The target is a transcription factor of the ArsR/SmtB family from the bacterium *Polynucleobacter*, possibly shown here as one domain of the full protein. Many members of this family are repressors that let go of DNA when they bind metal ions.

Target sequence: MPKSAVLEVENTITDELVEEIAAVLKALSTPLRLRMVCELCTQPRTVSELIQIVGVRQTLVSQQLATLRELGIIDKRRDGTKMIYRIADENAIKIVSSLCEIYKN

The site is mixed. Its helical part offers small or greasy residues (C38, C41, T42, I93, V96, S97, C100) with charged E90, K94 and E101 among them. Its strands add D75, K76, R77, I84, Y85, R86 and I87, and loops supply Q43, P44, A88, D89 and K104. A binder therefore meets nonpolar patches bordered by charges of both signs.

The binder is a nanobody, a single antibody domain that makes most of its contacts through three loops, CDR1, CDR2 and CDR3. Residues are numbered sequentially along each chain.

Starting binder: QVQLVESGGGLVQPGGSLRLSCAASGFTQTIIAMGWYRQAPGKQRELVARFILGALTDYADSVKGRFTISGDNAKNTVYLQMNSLKPEDTAVYYCNAYVYVRSWSDDDYTYWGQGTQVTVSS

Each round applies one or more substitutions to the incumbent, the best design so far, and a variant replaces it only if it is predicted to be better. Structures and verdicts alike are computed: a structure prediction model's rating of the interface settles each round, and nothing is measured in an assay.

## Round 1: I32F/I52Y/Y100R

The incumbent is the starting binder. Its I32, in CDR1, packs against the target's C41 and I93. I52, in CDR2, rests on T42. Y100, in CDR3, packs on A88, E90 and I93, and its side chain hydrogen-bonds to the backbone of A88.

If I32F/I52Y/Y100R is applied to the binder, predicted binding goes down by a large margin. The incumbent stays. The model no longer places the binder reliably, so there are no new contacts to read. Arginine probably suits the nonpolar A88 and I93 poorly, but three changes arrive together and none can be blamed alone.

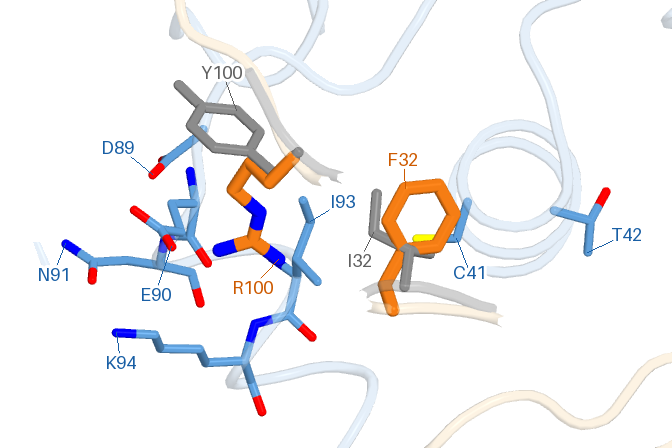
Close-up of Y100R and I32F, the variant laid onto the earlier design's pose, with old side chains gray, new ones orange and target residues, among them C41, E90 and I93, blue. Dashes in these pictures mark polar contacts in a single prediction; the description keeps to bonds found in a majority of the models.

## Round 2: Y100R/D106N/Y109H

All three positions are in CDR3. Y100 makes the contacts just described. D106 has no steady contact with the target, and Y109 only grazes the target's P44 and R77.

Scored against the incumbent, the Y100R/D106N/Y109H variant is judged far worse in predicted binding, and the starting binder remains. Again the modelled pose is not trustworthy. Y100R is common to both rounds so far, which makes the loss of an aromatic ring there a reasonable suspect, though not an isolated one.

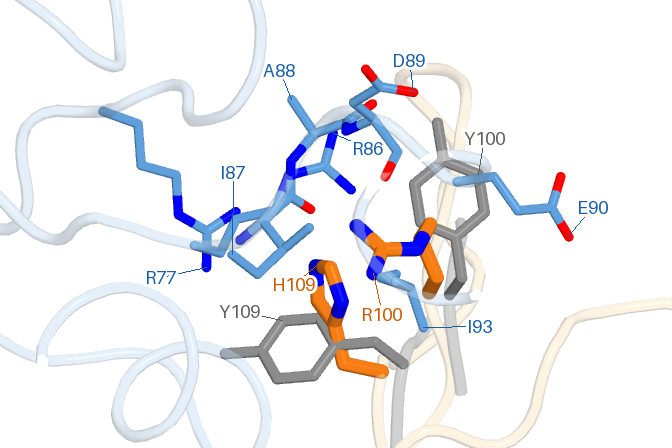
Close-up of Y100R and Y109H, the variant laid onto the earlier design's pose, with target residues including R77, A88, E90 and I93.

## Round 3: G54L/Y98T

G54, in CDR2, lightly brushes the target's E101. Y98, in CDR3, packs across T42, Q43 and P44.

The G54L/Y98T variant binds the target far worse, probably, as the model sees it. The incumbent is unchanged, and no dependable arrangement emerges for either new side chain. Threonine is much smaller than tyrosine and likely covers less of that three-residue surface, but the leucine at 54 may share the blame.

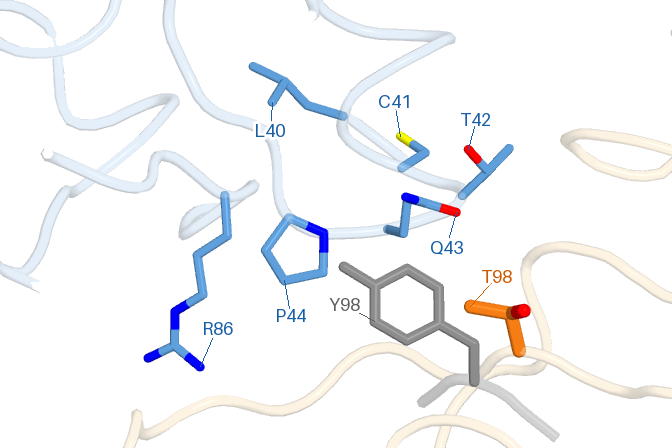
Close-up of Y98T, with target residues including C41, T42, Q43 and P44.

## Round 4: L53F/S103P

L53, in CDR2, packs on the target's C41 and S97, and its backbone hydrogen-bonds to S97. S103, in CDR3, makes only a passing contact with R86.

If L53F/S103P is applied to the binder, predicted binding goes down, and steeply. The starting binder stays the incumbent. The model cannot settle the interface, so the new contacts are unknown. Phenylalanine is bulkier than leucine and may crowd this spot, but the proline came with it and the two effects cannot be separated.

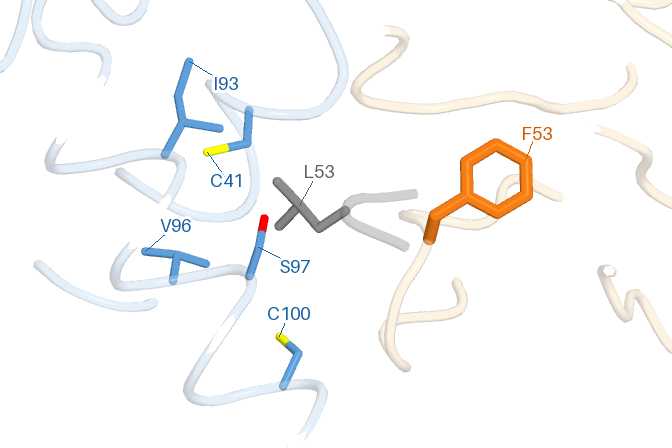
Close-up of L53F, with target residues including C41, V96, S97 and C100.

## Round 5: G54A

This round makes a single substitution at G54 in CDR2, where the glycine has only faint contact with the target's E101.

Scored against the incumbent, the G54A variant is judged about equivalent in predicted binding, so it is not carried forward. The pose is readable this time, and A54 now packs on E101. One methyl group adds very little surface, which may be why the extra contact changes so little.

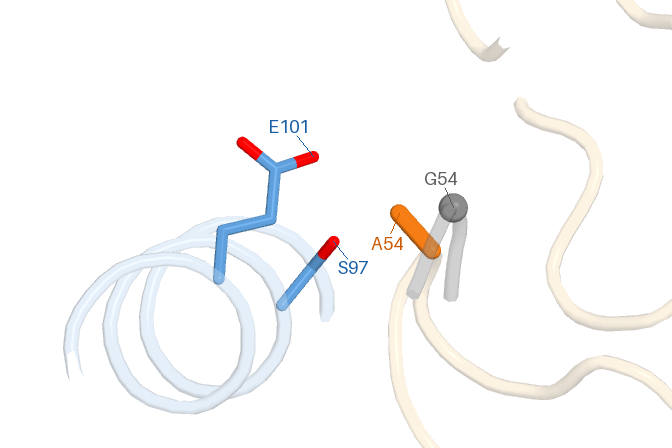
Close-up of G54A, with target residues S97 and E101.

## Round 6: V101E/W104Y

Both positions are in CDR3. V101 holds the target's R86 through a backbone hydrogen bond. W104 is the broadest contact in the design: it packs on P44, K76, R77, I84, Y85 and R86, hydrogen-bonds to D75, and bonds to R77 through its own backbone.

The V101E/W104Y variant binds the target far worse, probably, according to the prediction. The incumbent survives, and the variant's pose is too uncertain to interpret. Tyrosine is smaller than tryptophan and likely fills less of this broad surface, though V101E may contribute too.

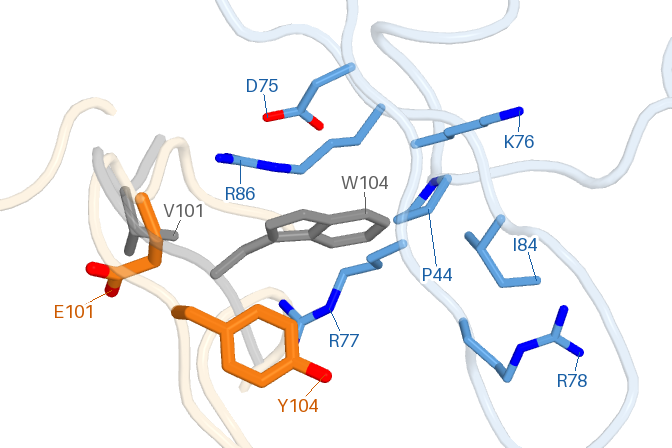
Close-up of W104Y and V101E, with target residues including D75, R77, I84 and R86.

## Round 7: Y100F

Position 100 returns, now alone. Y100 packs on the target's A88, E90 and I93, with a side-chain hydrogen bond to the backbone of A88.

If Y100F is applied to the binder, predicted binding goes up. The variant becomes the incumbent, and F100 is carried forward. F100 keeps the packing on A88, E90 and I93 but gives up the hydrogen bond. Elsewhere, R50 in CDR2 loses its bond to the backbone of T42. The likely lesson is that the nonpolar ring matters more here than the hydroxyl group.

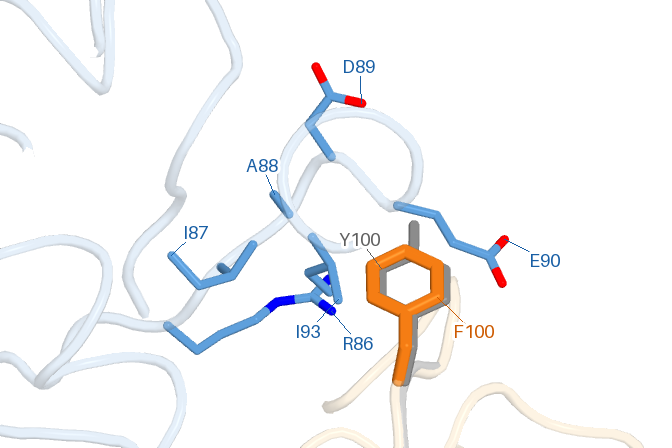
Close-up of Y100F, with target residues including A88, E90 and I93.

## Round 8: G54A/Y98H

In the new incumbent, G54 lightly touches the target's E101 and K104, while Y98 packs on C41, T42, Q43 and P44.

Scored against the incumbent, the G54A/Y98H variant is judged worse in predicted binding, and the F100 design stays. H98 keeps only a slight touch on T42, and A54 gains no firm contact. I32 loses its packing on C41, and R50 loses its hydrogen bond to Q43. T30 gains a backbone hydrogen bond to E90, and R50 no longer sits near the like-charged R45, but neither change makes up the difference. Histidine's smaller, more polar ring probably covers this patch less well.

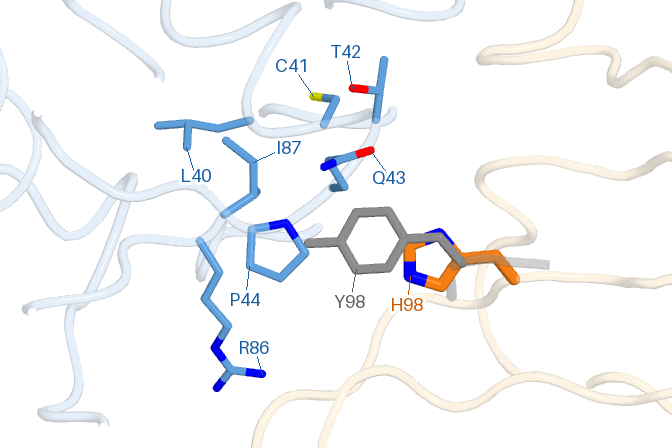
Close-up of Y98H, with target residues including C41, T42, Q43 and P44.

## Round 9: G54Q/Y98L/W104T

G54 and Y98 have the contacts given in round 8. W104 still spans the target's P44, D75, K76, R77, I84, Y85 and R86, with hydrogen bonds to D75 and, from its backbone, to R77.

The G54Q/Y98L/W104T variant binds the target worse, probably, in the model's estimate, and the incumbent holds. T104 merely skims D75 and R77, and L98 does little more with C41 and T42. New salt bridges, R102 to E90 and D107 to R77, do not rescue the prediction. Losing two large aromatic side chains is the likely cost, with no way to divide it between them.

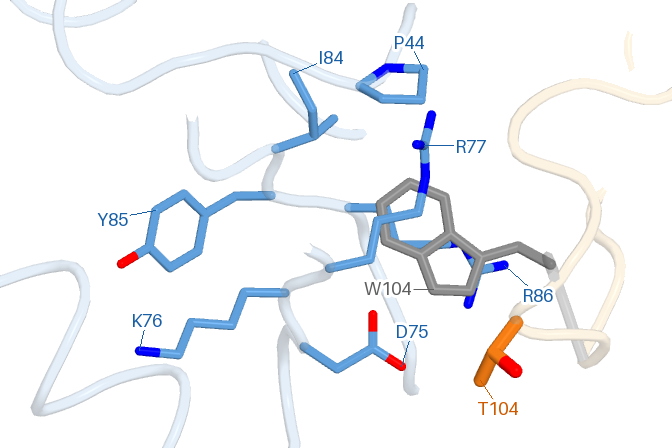
Close-up of W104T, with target residues including D75, R77, I84 and R86.

## Round 10: T30N/A33Q

Both positions are in CDR1. T30 packs on the target's E90 and hydrogen-bonds to it. A33 has slight contact with C41.

If T30N/A33Q is applied to the binder, predicted binding goes down sharply. The F100 design remains the incumbent, and the variant yields no reliable interface. Glutamine is far larger than alanine and may not fit beside C41, but T30N is not ruled out as a cause.

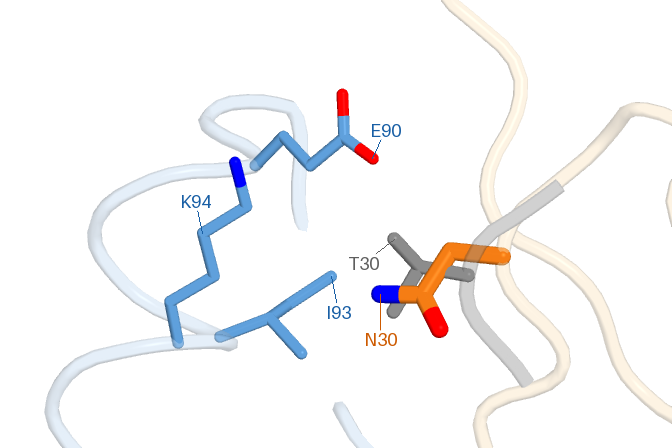
Close-up of T30N, with target residues E90, I93 and K94.

## Round 11: Y98H

Here the histidine from round 8 is tried by itself. Y98 packs on the target's C41, T42, Q43 and P44.

Scored against the incumbent, the Y98H variant is judged worse in predicted binding, so Y98 stays. H98 has just a light touch on T42. R50 loses its hydrogen bond to Q43, and W104 loses its packing on P44 and Y85. This round isolates the substitution: in this design, histidine at 98 is enough to weaken the prediction, probably because it covers less surface.

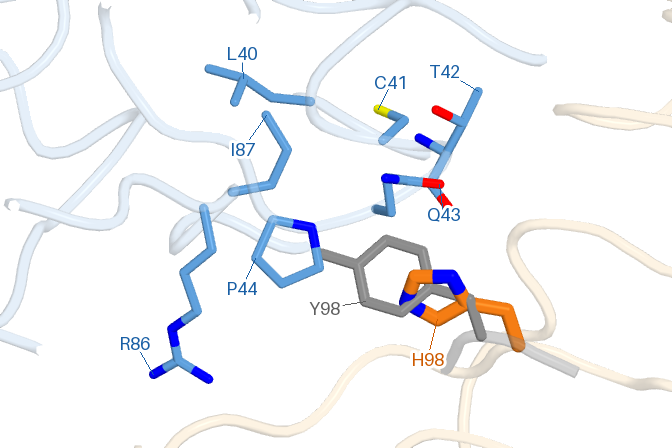
Close-up of Y98H, with target residues including C41, T42, Q43 and P44.

## Round 12: G54A/Y98H/T110A

The pair from round 8 returns with a third substitution, T110A, near the end of CDR3. T110 has no steady contact with the target, G54 brushes E101 and K104, and Y98 packs as before.

The G54A/Y98H/T110A variant binds the target worse, probably, on the computed evidence. The incumbent is unchanged. H98 now has no lasting contact, A54 barely reaches S97, and A110 touches nothing, as T110 did. Backbone hydrogen bonds appear from T30 to E90 and from S103 to R86, while I32 loses C41 and R50 loses Q43. The lost packing at 98 again looks like the main cost.

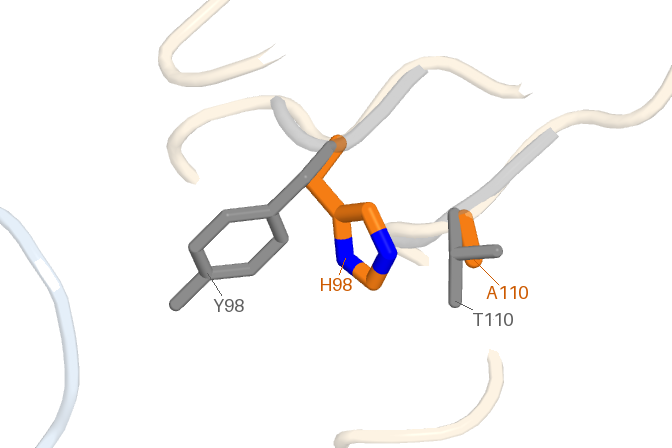
Close-up of Y98H and T110A, the old binder laid onto the new pose, with no target residue near enough to be drawn.

## Round 13: G54V/F100P/Y109F

G54 has its usual faint contacts. F100 packs on the target's A88, E90 and I93. Y109 packs on P44 and hydrogen-bonds to R77.

If G54V/F100P/Y109F is applied to the binder, predicted binding goes down by a wide margin, and the F100 design stays in place. The model offers no pose worth reading. Proline has no aromatic ring to replace that of F100, a plausible cause, but the other two substitutions may add to the fall.

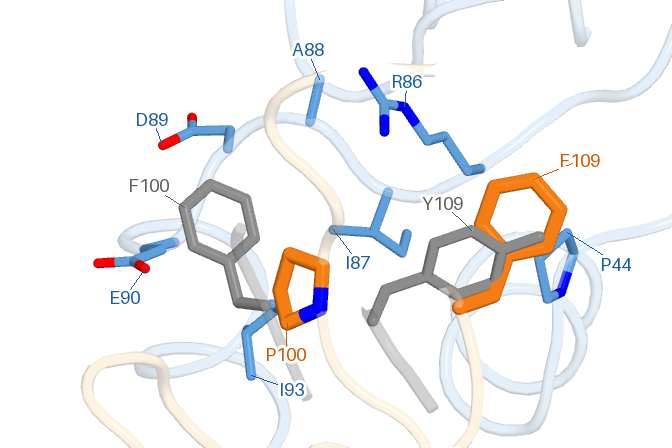
Close-up of F100P and Y109F, with target residues including P44, A88, E90 and I93.

## Round 14: V101P/R102S

These CDR3 neighbors each hold the target's R86 through a backbone hydrogen bond.

Scored against the incumbent, the V101P/R102S variant is judged far worse in predicted binding. The incumbent remains, and the variant's interface cannot be placed with confidence. Proline is rigid and may disturb the backbone that makes these bonds. Serine also removes a positive charge, so this round alone cannot separate the two.

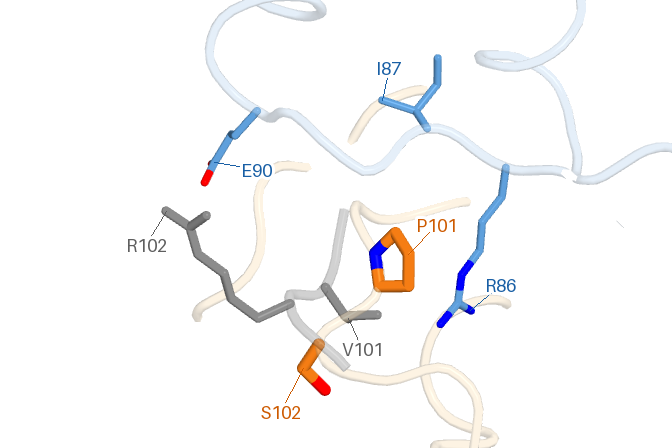
Close-up of V101P and R102S, with target residues R86, I87 and E90.

## Round 15: R102S

Now R102S stands alone. The residue it replaces reaches the target's R86 through its backbone.

The R102S variant binds the target worse, probably, in the model's view, though the fall is smaller than in round 14. R102 is kept. S102 retains the backbone bond to R86, as a backbone contact can. The losses are elsewhere: R50 no longer bonds to Q43, and Y98 no longer packs on C41 or P44. The contacts do not say why a change at 102 should cause this.

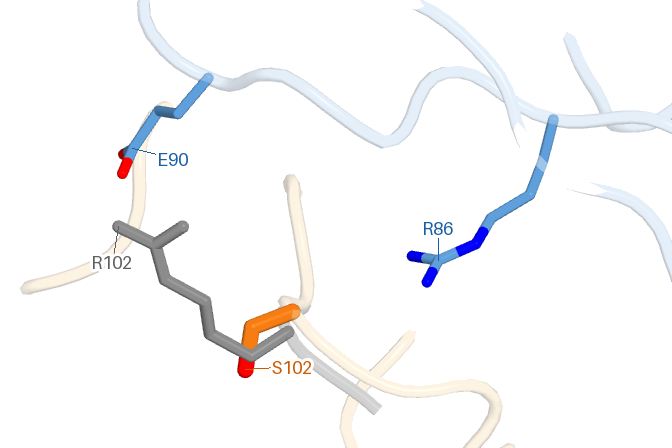
Close-up of R102S, with target residues R86 and E90.

## Round 16: L53R/A55R

Both positions are in CDR2. L53 packs on the target's C41, V96 and S97, with a backbone hydrogen bond to S97. A55 packs on C100.

If L53R/A55R is applied to the binder, predicted binding goes down heavily. The incumbent stays, with no trustworthy pose for the variant. Two large, charged side chains probably fit badly against this mostly nonpolar surface, though neither arginine is tested alone.

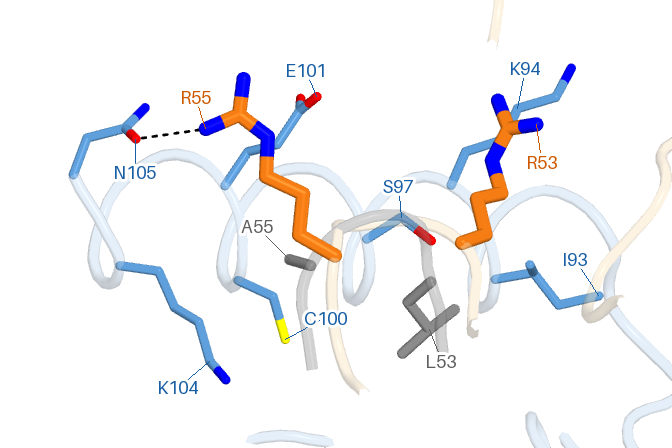
Close-up of L53R and A55R, with target residues including S97, C100, E101 and K104.

## Round 17: I32P/Y98H

I32 packs on the target's C41 and I93, and Y98 on C41, T42, Q43 and P44.

Scored against the incumbent, the I32P/Y98H variant is judged better in predicted binding. It becomes the incumbent, carrying P32 and H98 alongside F100. P32 keeps the packing on C41 and I93. H98 now packs on T42 and Q43, and its side chain hydrogen-bonds to the backbone of T42. T30 gains a backbone bond to E90, A33 packs on T42, and L53 reaches C38. In exchange, R50 loses Q43, L53 loses its backbone bond to S97, and W104 loses P44.

Since Y98H alone weakens the same parent, the gain depends on P32 being present. Whether P32 would help without H98 is untested. Histidine's polarity seems to pay once it can hydrogen-bond.

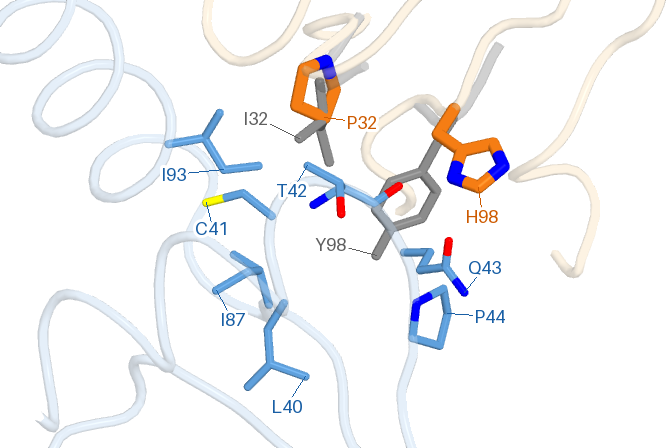
Close-up of Y98H and I32P, with target residues including C41, T42, Q43 and I93.

## Round 18: Q29G/G54A/T110A

Q29, in CDR1, slightly touches the target's E90. G54 has a similarly weak contact with E101, and T110 has none that lasts.

The Q29G/G54A/T110A variant binds the target better, probably, by the model's reckoning. It becomes the incumbent, with G29, A54 and A110 added. G29 touches E90 as lightly as Q29 did, A54 packs on E101, and A110 still meets nothing. H98 loses its packing on T42. The small added contact at 54 may help, but G54A made little difference in the starting binder, and the contacts do not fully explain the gain. Credit belongs to the trio.

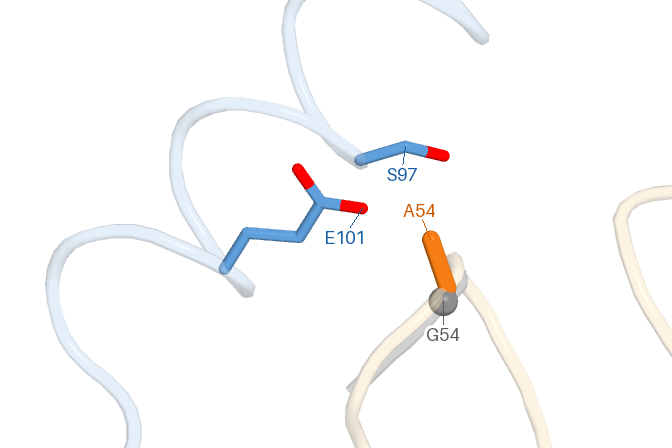
Close-up of G54A, with target residues S97 and E101.

## Round 19: F100L/V101G/W104D

F100 now packs on the target's I87, A88, D89, E90 and I93. V101 bonds to R86 through its backbone. W104 packs on D75, K76, R77, I84 and R86, hydrogen-bonds to D75, and bonds to R77 through its backbone.

If F100L/V101G/W104D is applied to the binder, predicted binding goes down dramatically, and the incumbent stands. No new contacts can be trusted. Aspartate brings a negative charge close to the target's D75 and lacks tryptophan's bulk, a likely part of the damage, but the three changes are inseparable.

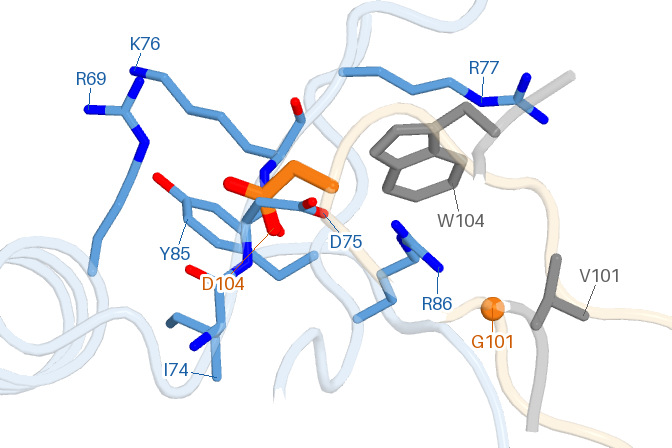
Close-up of W104D and V101G, the variant laid onto the earlier design's pose, with target residues including D75, K76, R77 and R86.

## The design after the last round

The best design is the one from round 18. It differs from the starting binder by Q29G, I32P, G54A, Y98H, Y100F and T110A, and is predicted to bind far better than that start. Whether it binds in reality is unknown.

Final binder: QVQLVESGGGLVQPGGSLRLSCAASGFTGTIPAMGWYRQAPGKQRELVARFILAALTDYADSVKGRFTISGDNAKNTVYLQMNSLKPEDTAVYYCNAHVFVRSWSDDDYAYWGQGTQVTVSS

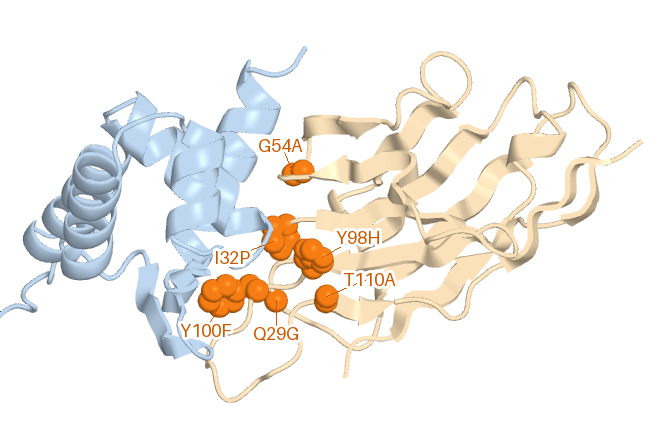
The whole final complex, with the target pale blue, the binder pale orange, and side chains that differ from the start shown as orange spheres.

## What this target wants from a binder

The predictions favor an aromatic, nonpolar side chain at binder position 100, against the target's I87, A88 and I93. Phenylalanine beats tyrosine in a clean test. Arginine, proline and leucine appear only in variants that fall far, always with other changes.

They also favor keeping W104, which spans the target's strands from D75 to R86. Tyrosine, threonine and aspartate all accompany losses, though never alone. Beside it, V101 and R102 hold the target's R86 through their backbones. Replacing V101 with glutamate, proline or glycine always coincides with a steep fall, again in company, while R102S costs binding by itself. In the final model, R102 also forms a salt bridge with E90.

In CDR2, small or nonpolar residues suit the helical surface: L53 against C38, C41, V96 and C100, and A55 against C100, E101 and K104. Phenylalanine or arginine at 53, and arginine at 55, appear only in failing combinations. Position 54 seems to want something small. Alanine is neutral alone and part of a winning trio, whereas leucine, glutamine and valine occur only in losing groups.

In CDR1, T30 is worth keeping for its hydrogen bonds to E90, although T30N was tried only alongside A33Q. Position 32 accepts a compact nonpolar proline against C41 and I93.

Position 98 teaches caution. Histidine there is predicted to hurt beside I32 and to help beside P32, so a substitution rejected in one design can deserve another look in the next. Nor is counting hydrogen bonds enough: Y100F gives one up and still improves the prediction.

Overall, the predictions favor nonpolar packing on the helices, a large aromatic residue across the strands, and polar or charged groups kept for partners such as E90 and D75. They warn against placing bulk or charge on the greasy patches.